The target is a MarR family transcriptional regulator from Bacillota.

Target sequence: MSDQRELTNRQLDILQFLELVGPSEEGDVALCIEIRPHELLLVPPSFTDIPVEYITRKALERLQEAGLVTFDGIVWEITSRGARHLSY

Starting minibinder sequence: NEIEEIIEIIIELAKKSSIKEKYFVFLIFFILNRIYILRKNPKSPEEKKKEKEKIIKKIDRKAKRAKEKNGNPEIIELLKLLLELL

Modelled complex:
Amino acid sequence: MSDQRELTNRQLDILQFLELVGPSEEGDVALCIEIRPHELLLVPPSFTDIPVEYITRKALERLQEAGLVTFDGIVWEITSRGARHLSY
Amino acid sequence: NEIEEIIEIIIELAKKSSIKEKYFVFLIFFILNRIYILRKNPKSPEEKKKEKEKIIKKIDRKAKRAKEKNGNPEIIELLKLLLELL
Repeated sequence: MSDQRELTNRQLDILQFLELVGPSEEGDVALCIEIRPHELLLVPPSFTDIPVEYITRKALERLQEAGLVTFDGIVWEITSRGARHLSY
Repeated sequence: NEIEEIIEIIIELAKKSSIKEKYFVFLIFFILNRIYILRKNPKSPEEKKKEKEKIIKKIDRKAKRAKEKNGNPEIIELLKLLLELL
């Protein structure tokens, strides 16, 4: 099993999110990546505490191992190397 | 109510936002959800203060980033509305 060169679509979405909106807590990354903008009408804010998915945490850790993001204990942030992966 | 009014503004902004701007609009929606949960759950005054401070810091970070990206003034205005809800 190889996770070396190719990033998954989830990993690319995480990089794009962090590049566009800046350093973010894991929970914000998970919520924004897992719930698409067109689904706003399907998840009313009054009803749910939206859980952080372990899959997002795992993707962030893999990006960190590859040097594409960093974590300072509070927020995740894209690196210069990570920004290069977004096809300048 | 005021939360529902802000949701309508968020939806209208999302309809006309570029793909890049939609991530900001989406994040604003989730911050609103955190504010709603804070209002709904009874907590001690100390716990409420700590949660408000976390939300304020989150809003400040996103406002700073939106300005750096030549941000849409409507995104910045929505972030200000979220602060008024707190």

All structures and binding effects described here are computed, not measured.

## Trial 1: L27Y and R34I

Both edits fall in binder helix 2. The starting design, which serves as the current lead, has no reliable placement on the target, so neither old residue has known contacts. The variant is predicted to hold the target more loosely. It also lacks a dependable pose, leaving the decline unexplained.

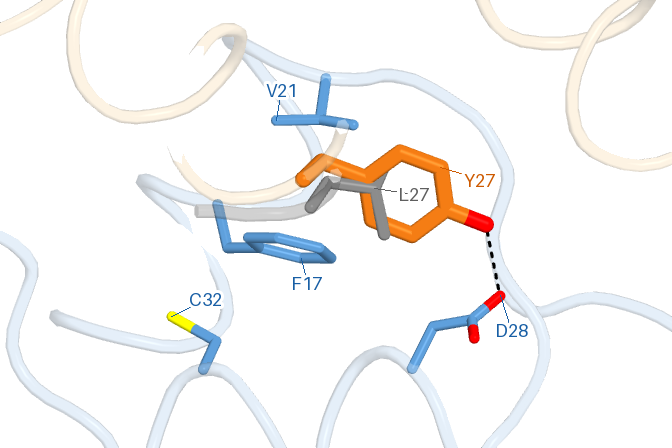
L27Y near target F17, V21, D28 and C32, with the old side chain gray, the new one orange and target residues blue. Only one of the repeated predictions is pictured each time, with dashes for its possible hydrogen bonds; the text follows the consensus of the predictions, so the two can differ.

## Trial 2: K69Y

K69Y replaces a lysine in binder helix 3 whose contacts are unknown. Calculations indicate that it disfavors complex formation. The placement remains uncertain, so contacts offer no explanation.

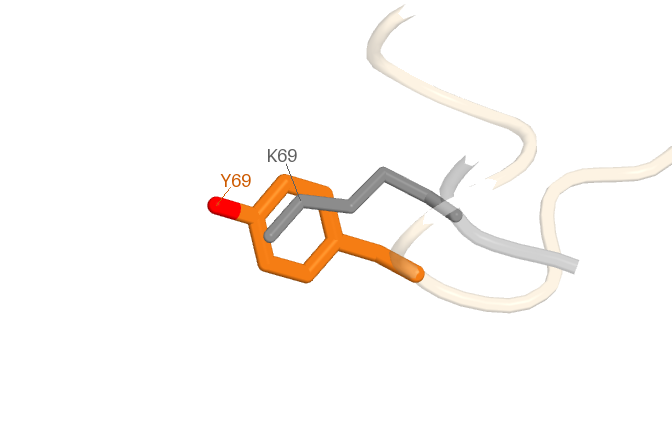
K69Y, with the old binder overlaid on the new pose and no target residue close enough to draw.

## Trial 3: Y36M

Y36M replaces a helix 2 tyrosine, also without assignable contacts, with flexible methionine. Its predicted effect is to reduce binding. Again no trustworthy pose emerges, and the starting design remains the current lead.

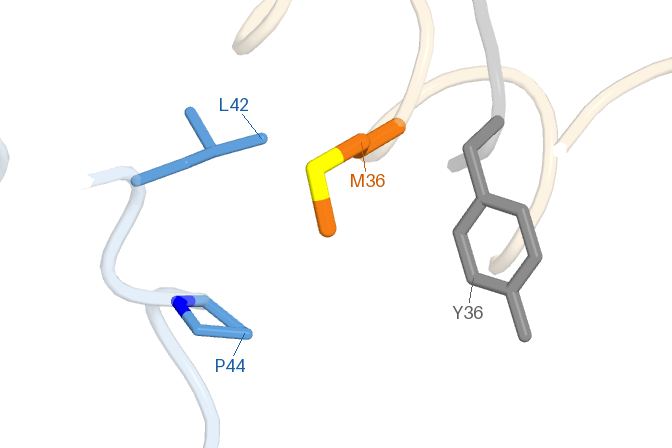
Y36M near target L42 and P44, with the old binder overlaid on the new pose.

## Trial 4: F24W and K62Y

These edits enlarge an aromatic side chain in helix 2 and introduce one in helix 3, at positions with no established contacts. The binder is predicted to hold the target far more tightly, and the variant becomes the current lead.

A well-defined pose appears. Binder W24 rests against target L20 and V21, while binder Y62 touches V21 and hydrogen-bonds to target S24 and D28. Covering this hydrophobic patch while pairing with its polar neighbors plausibly anchors the binder, though the edits' shares cannot be separated.

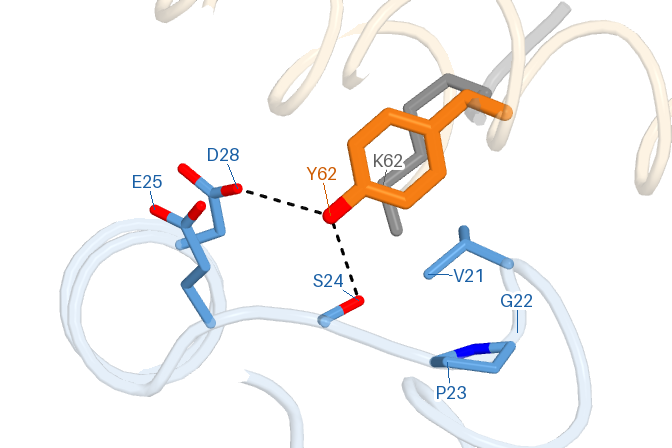
K62Y beside target V21, G22, P23, S24, E25 and D28.

## Trial 5: F29Y and Y62L

Binder F29, in helix 2, lies against target L40 and P45, and binder Y62 contacts target V21, S24 and D28. Calculations indicate that F29Y with Y62L strongly disfavors complex formation. The pose becomes unreliable. Leucine cannot make the tyrosine's hydrogen bonds, and Y29 brings a hydroxyl to a nonpolar patch; either could be responsible.

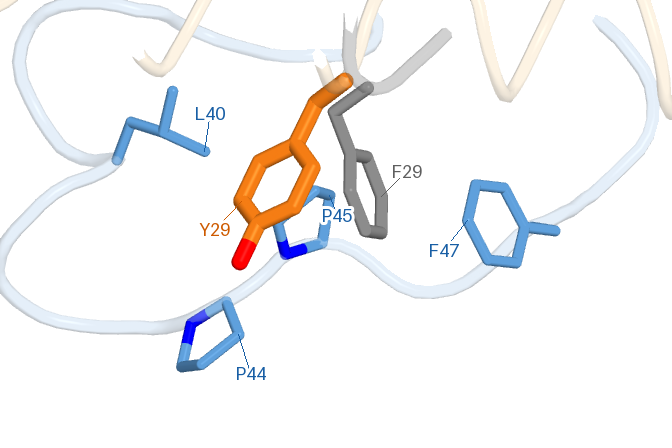
F29Y near target L40, P44, P45 and F47.

## Trial 6: F26H

Binder F26, in helix 2, touches target C32, P37 and L40. F26H does essentially nothing to predicted binding and is not kept. Histidine retains C32 and P37, loses L40, and hydrogen-bonds to the target backbone at C32 and I35. The polar contacts may offset the lost packing.

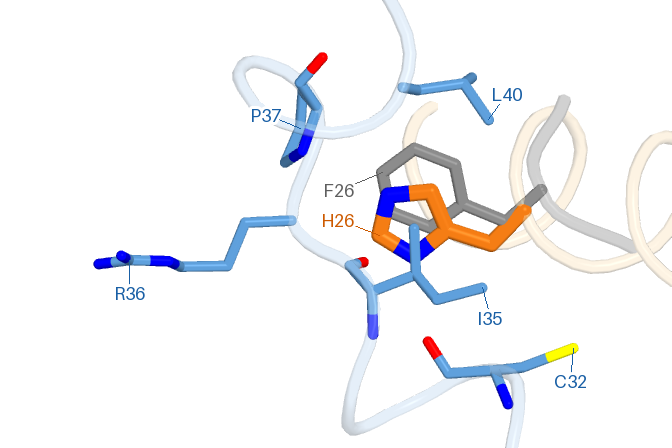
F26H among target C32, I35, R36, P37 and L40.

## Trial 7: L27F and F30T

In helix 2, binder L27 sits against target V21, D28 and C32, and binder F30 against target L31, C32, I35 and F47. After L27F and F30T, the modelled hold is far looser, with no dependable pose. Phenylalanine may crowd the leucine's site, or threonine may be too polar for its hydrophobic surroundings.

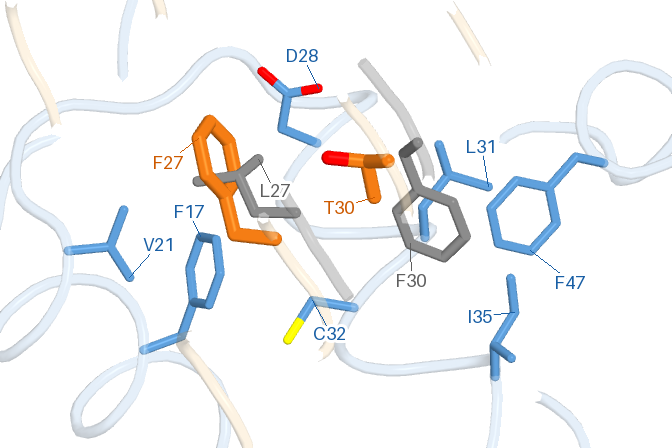
L27F and F30T near target F17, V21, D28, L31, C32, I35 and F47.

## Trial 8: R34E and K54R

Neither binder R34, in helix 2, nor K54, in helix 3, contacts the target consistently. Calculations indicate that R34E with K54R favors complex formation, and both pass into the current lead.

Binder R54 forms a salt bridge with target E25, and binder R61 and Y62 gain packing on target P23 and S24, respectively. Arginine's longer reach may supply the benefit. Binder E34 lies near the like charges of target E25 and D28, so it may be merely tolerated, but neither edit is tested alone.

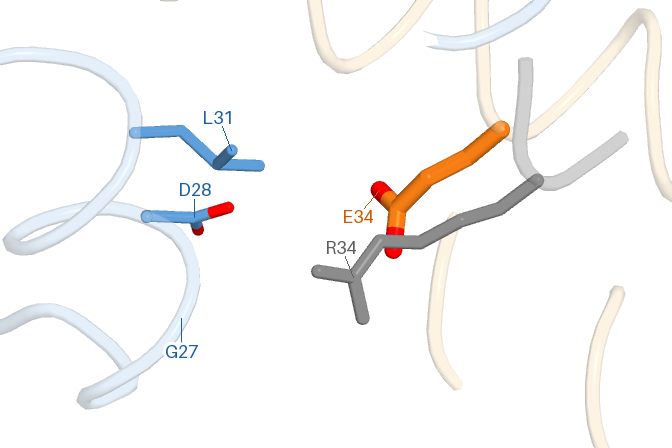
R34E near target G27, D28 and L31.

## Trial 9: R61Y and R65M

In helix 3, binder R61 touches target P23 and hydrogen-bonds to its backbone. Binder R65 bonds to the backbone of target E19 and lies across V21 and G22. The predicted effect of R61Y with R65M is a sharp reduction in binding, and the placement becomes uncertain. Losing two donors to backbone carbonyls, and two positive charges near an acidic surface, is a plausible cause.

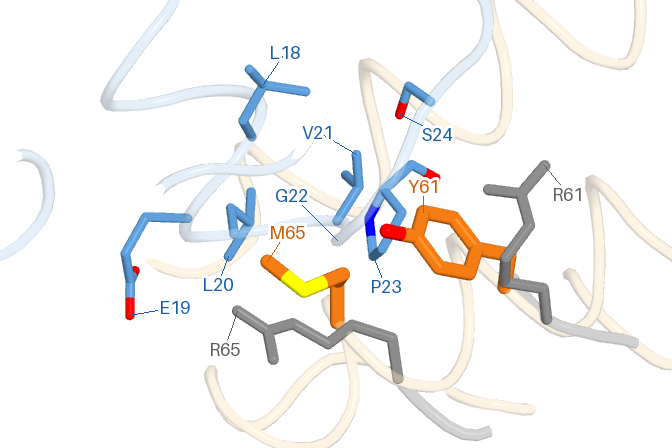
R61Y and R65M, overlaid on the earlier pose, near target residues L18 through S24.

## Trial 10: F30Y and K69I

Binder F30 now contacts target L31, C32, I35 and L40, and binder K69 forms a salt bridge with target E19. After F30Y and K69I, the binder is expected to hold on far more loosely. No reliable pose remains. Isoleucine cannot form the bridge, and tyrosine adds bulk and polarity at a hydrophobic site; both may contribute.

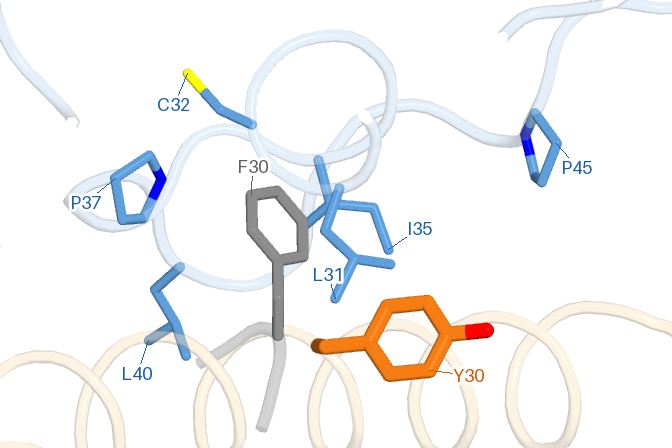
F30Y near target L31, C32, I35, P37, L40 and P45.

## Trial 11: F26H and K58E

In the current lead, binder F26 touches target P37, and binder K58, in helix 3, forms salt bridges with target E25 and D28. Calculations indicate that F26H with K58E strongly disfavors complex formation and leaves the pose undefined. Because F26H was neutral in an earlier lead, the charge reversal is the likelier cause.

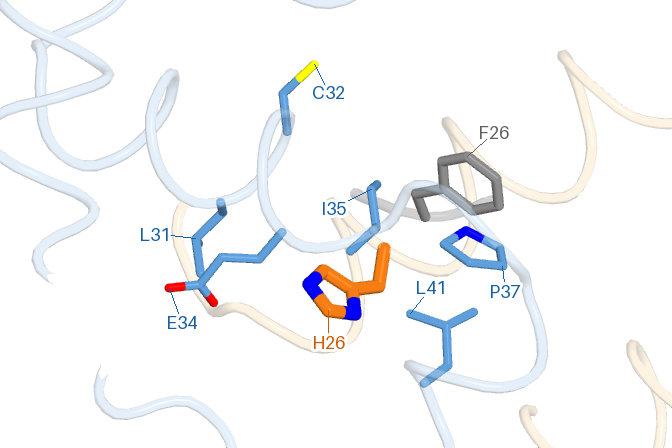
F26H near target L31, C32, E34, I35, P37 and L41.

## Trial 12: K58E

K58E alone replaces the lysine that bridges target E25 and D28. Its predicted effect is to reduce binding severely, again without a credible pose. This edit is therefore sufficient for a loss like that in trial 11, probably because it turns attraction to two carboxylates into repulsion.

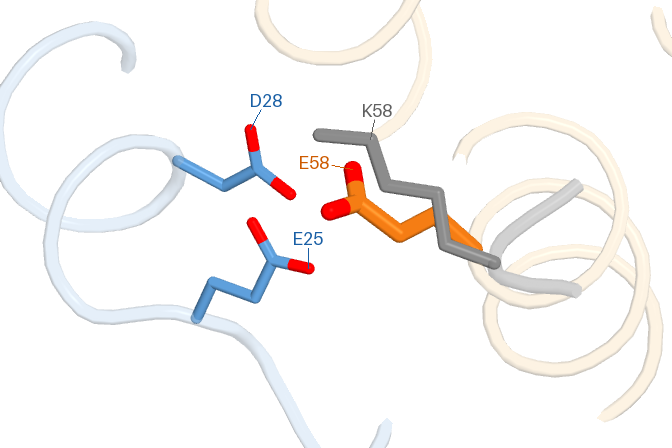
K58E, overlaid on the earlier pose, beside target E25 and D28.

## Trial 13: I37V

I37V removes one carbon from a helix 2 side chain with no persistent target contact. The binder is predicted to hold on far more loosely. Valine makes no lasting contact either, but the pose shifts: binder F26 gains target I35, binder F29 gains target P44, and binder Y23 loses target I33. These changes do not readily explain so large a decline.

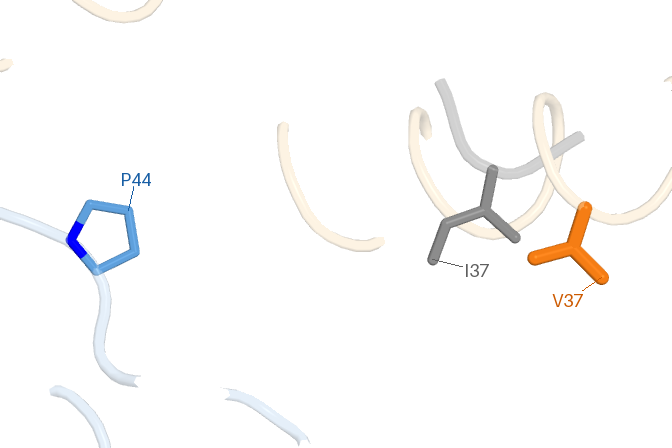
I37V near target P44.

## Trial 14: F30L and R65E

Binder F30 touches target L31, C32, I35 and L40, while binder R65 contacts target V21, G22 and the E19 backbone. Calculations indicate that F30L with R65E disfavors complex formation.

Binder L30 retains only target L31. Binder E65 still lies across V21 and G22 but loses the backbone bond. Binder K69 trades its salt bridge with target E19 for a backbone hydrogen bond, and binder K58 gains packing on target D28. The weakened polar network around E19 may be the cost, though the edits are not separated.

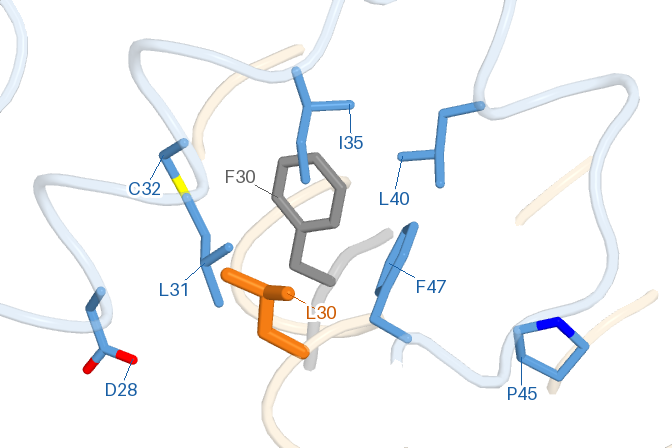
F30L near target D28, L31, C32, I35, L40, P45 and F47.

## Trial 15: N33E and K69E

Binder N33, in helix 2, only grazes target P45, and binder K69 pairs with target E19. The computed effect of N33E with K69E is a large reduction in binding, with no settled pose. E69 would probably repel E19, and E33 brings charge to a nonpolar region, so either may be at fault.

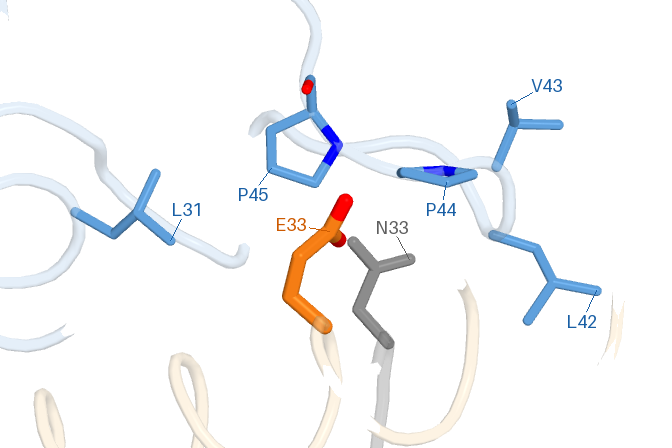
N33E, overlaid on the earlier pose, near target L31, L42, V43, P44 and P45.

## Trial 16: F30V

F30V shrinks the binder side chain that contacts target L31, C32, I35 and L40. The binder is predicted to hold the target more tightly, and the variant becomes the current lead.

V30 touches only target L31, while binder R65 gains a hydrogen bond to the backbone of target L20. A compact nonpolar residue may let the helices seat better. The threonine, tyrosine and leucine variants all carried second edits, so they cannot establish a size rule.

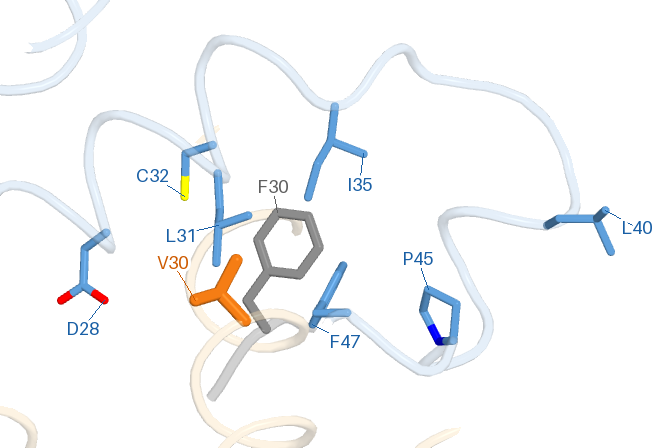
F30V near target D28, L31, C32, I35, L40, P45 and F47.

## Trial 17: I11L and F26M

Binder I11, in helix 1, touches target L42, and binder F26 touches target C32 and P37. Calculations indicate that I11L with F26M is neutral toward complex formation, and neither is kept. L11 contacts target L41 instead, while M26 adds target I35, R36 and L40. The wider contact brings no predicted gain, suggesting a tolerant site, as in trial 6.

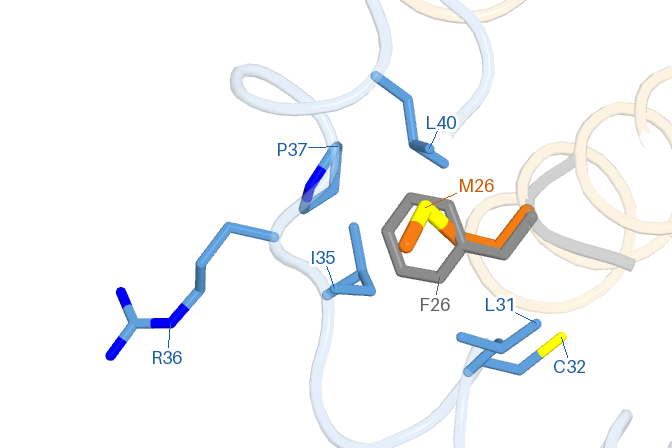
F26M among target L31, C32, I35, R36, P37 and L40.

## Trial 18: Y62S

Binder Y62 lies against target V21 and S24 and hydrogen-bonds to S24 and D28. The predicted effect of Y62S is to reduce binding sharply, and the pose is no longer reliable. Serine keeps a hydroxyl but lacks the ring's reach and surface. Together with the leucine variant, this suggests that the site needs both packing and hydrogen bonding.

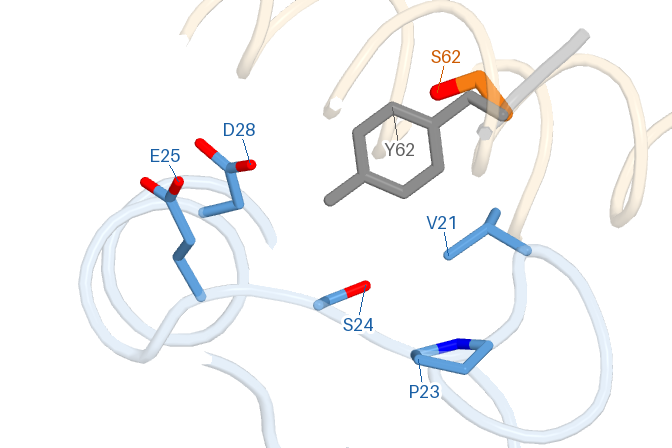
Y62S, overlaid on the earlier pose, near target V21, P23, S24, E25 and D28.

## Final design

The best design, from trial 16, carries F24W, F30V, R34E, K54R and K62Y. It has a well-defined modelled interface and is predicted to bind far better than the start.

Final sequence: NEIEEIIEIIIELAKKSSIKEKYWVFLIFVILNEIYILRKNPKSPEEKKKEKERIIKKIDRYAKRAKEKNGNPEIIELLKLLLELL

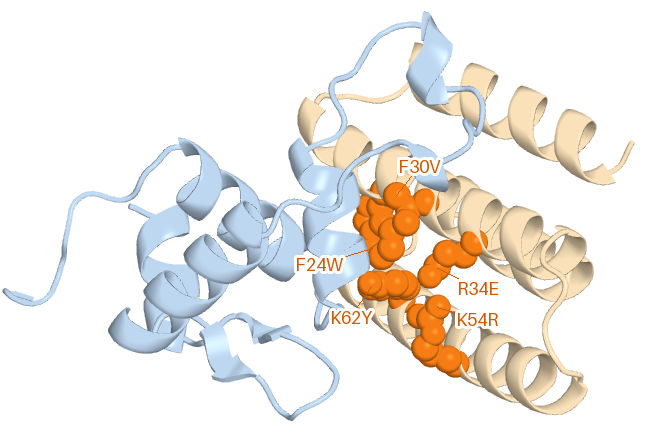
The final complex, with the target pale blue, the binder pale orange and side chains that differ from the start as orange spheres.

The predictions favor a largely hydrophobic face on binder helix 2. Binder Y23, W24 and L27 together cover target F17, L20, V21, C32 and I33, and binder F29 meets target L41, L42 and V43. At binder position 30, valine is preferred to phenylalanine, while position 26 accepts phenylalanine, histidine or, alongside I11L, methionine.

On helix 3, the predictions favor tyrosine at position 62, spanning target V21, S24 and D28, with basic residues around it. Binder K58 pairs with target E25 and D28, binder R54 with E25, and binder K69 with target E19, while binder R61 and R65 hydrogen-bond to the target backbone. Single edits support K58 and Y62 most directly; evidence for the others comes from paired edits.

The predictions argue against acidic residues at binder position 58 and probably at 65 and 69, against losing the tyrosine at 62, and against shortening I37, even though it makes no lasting contact with the target.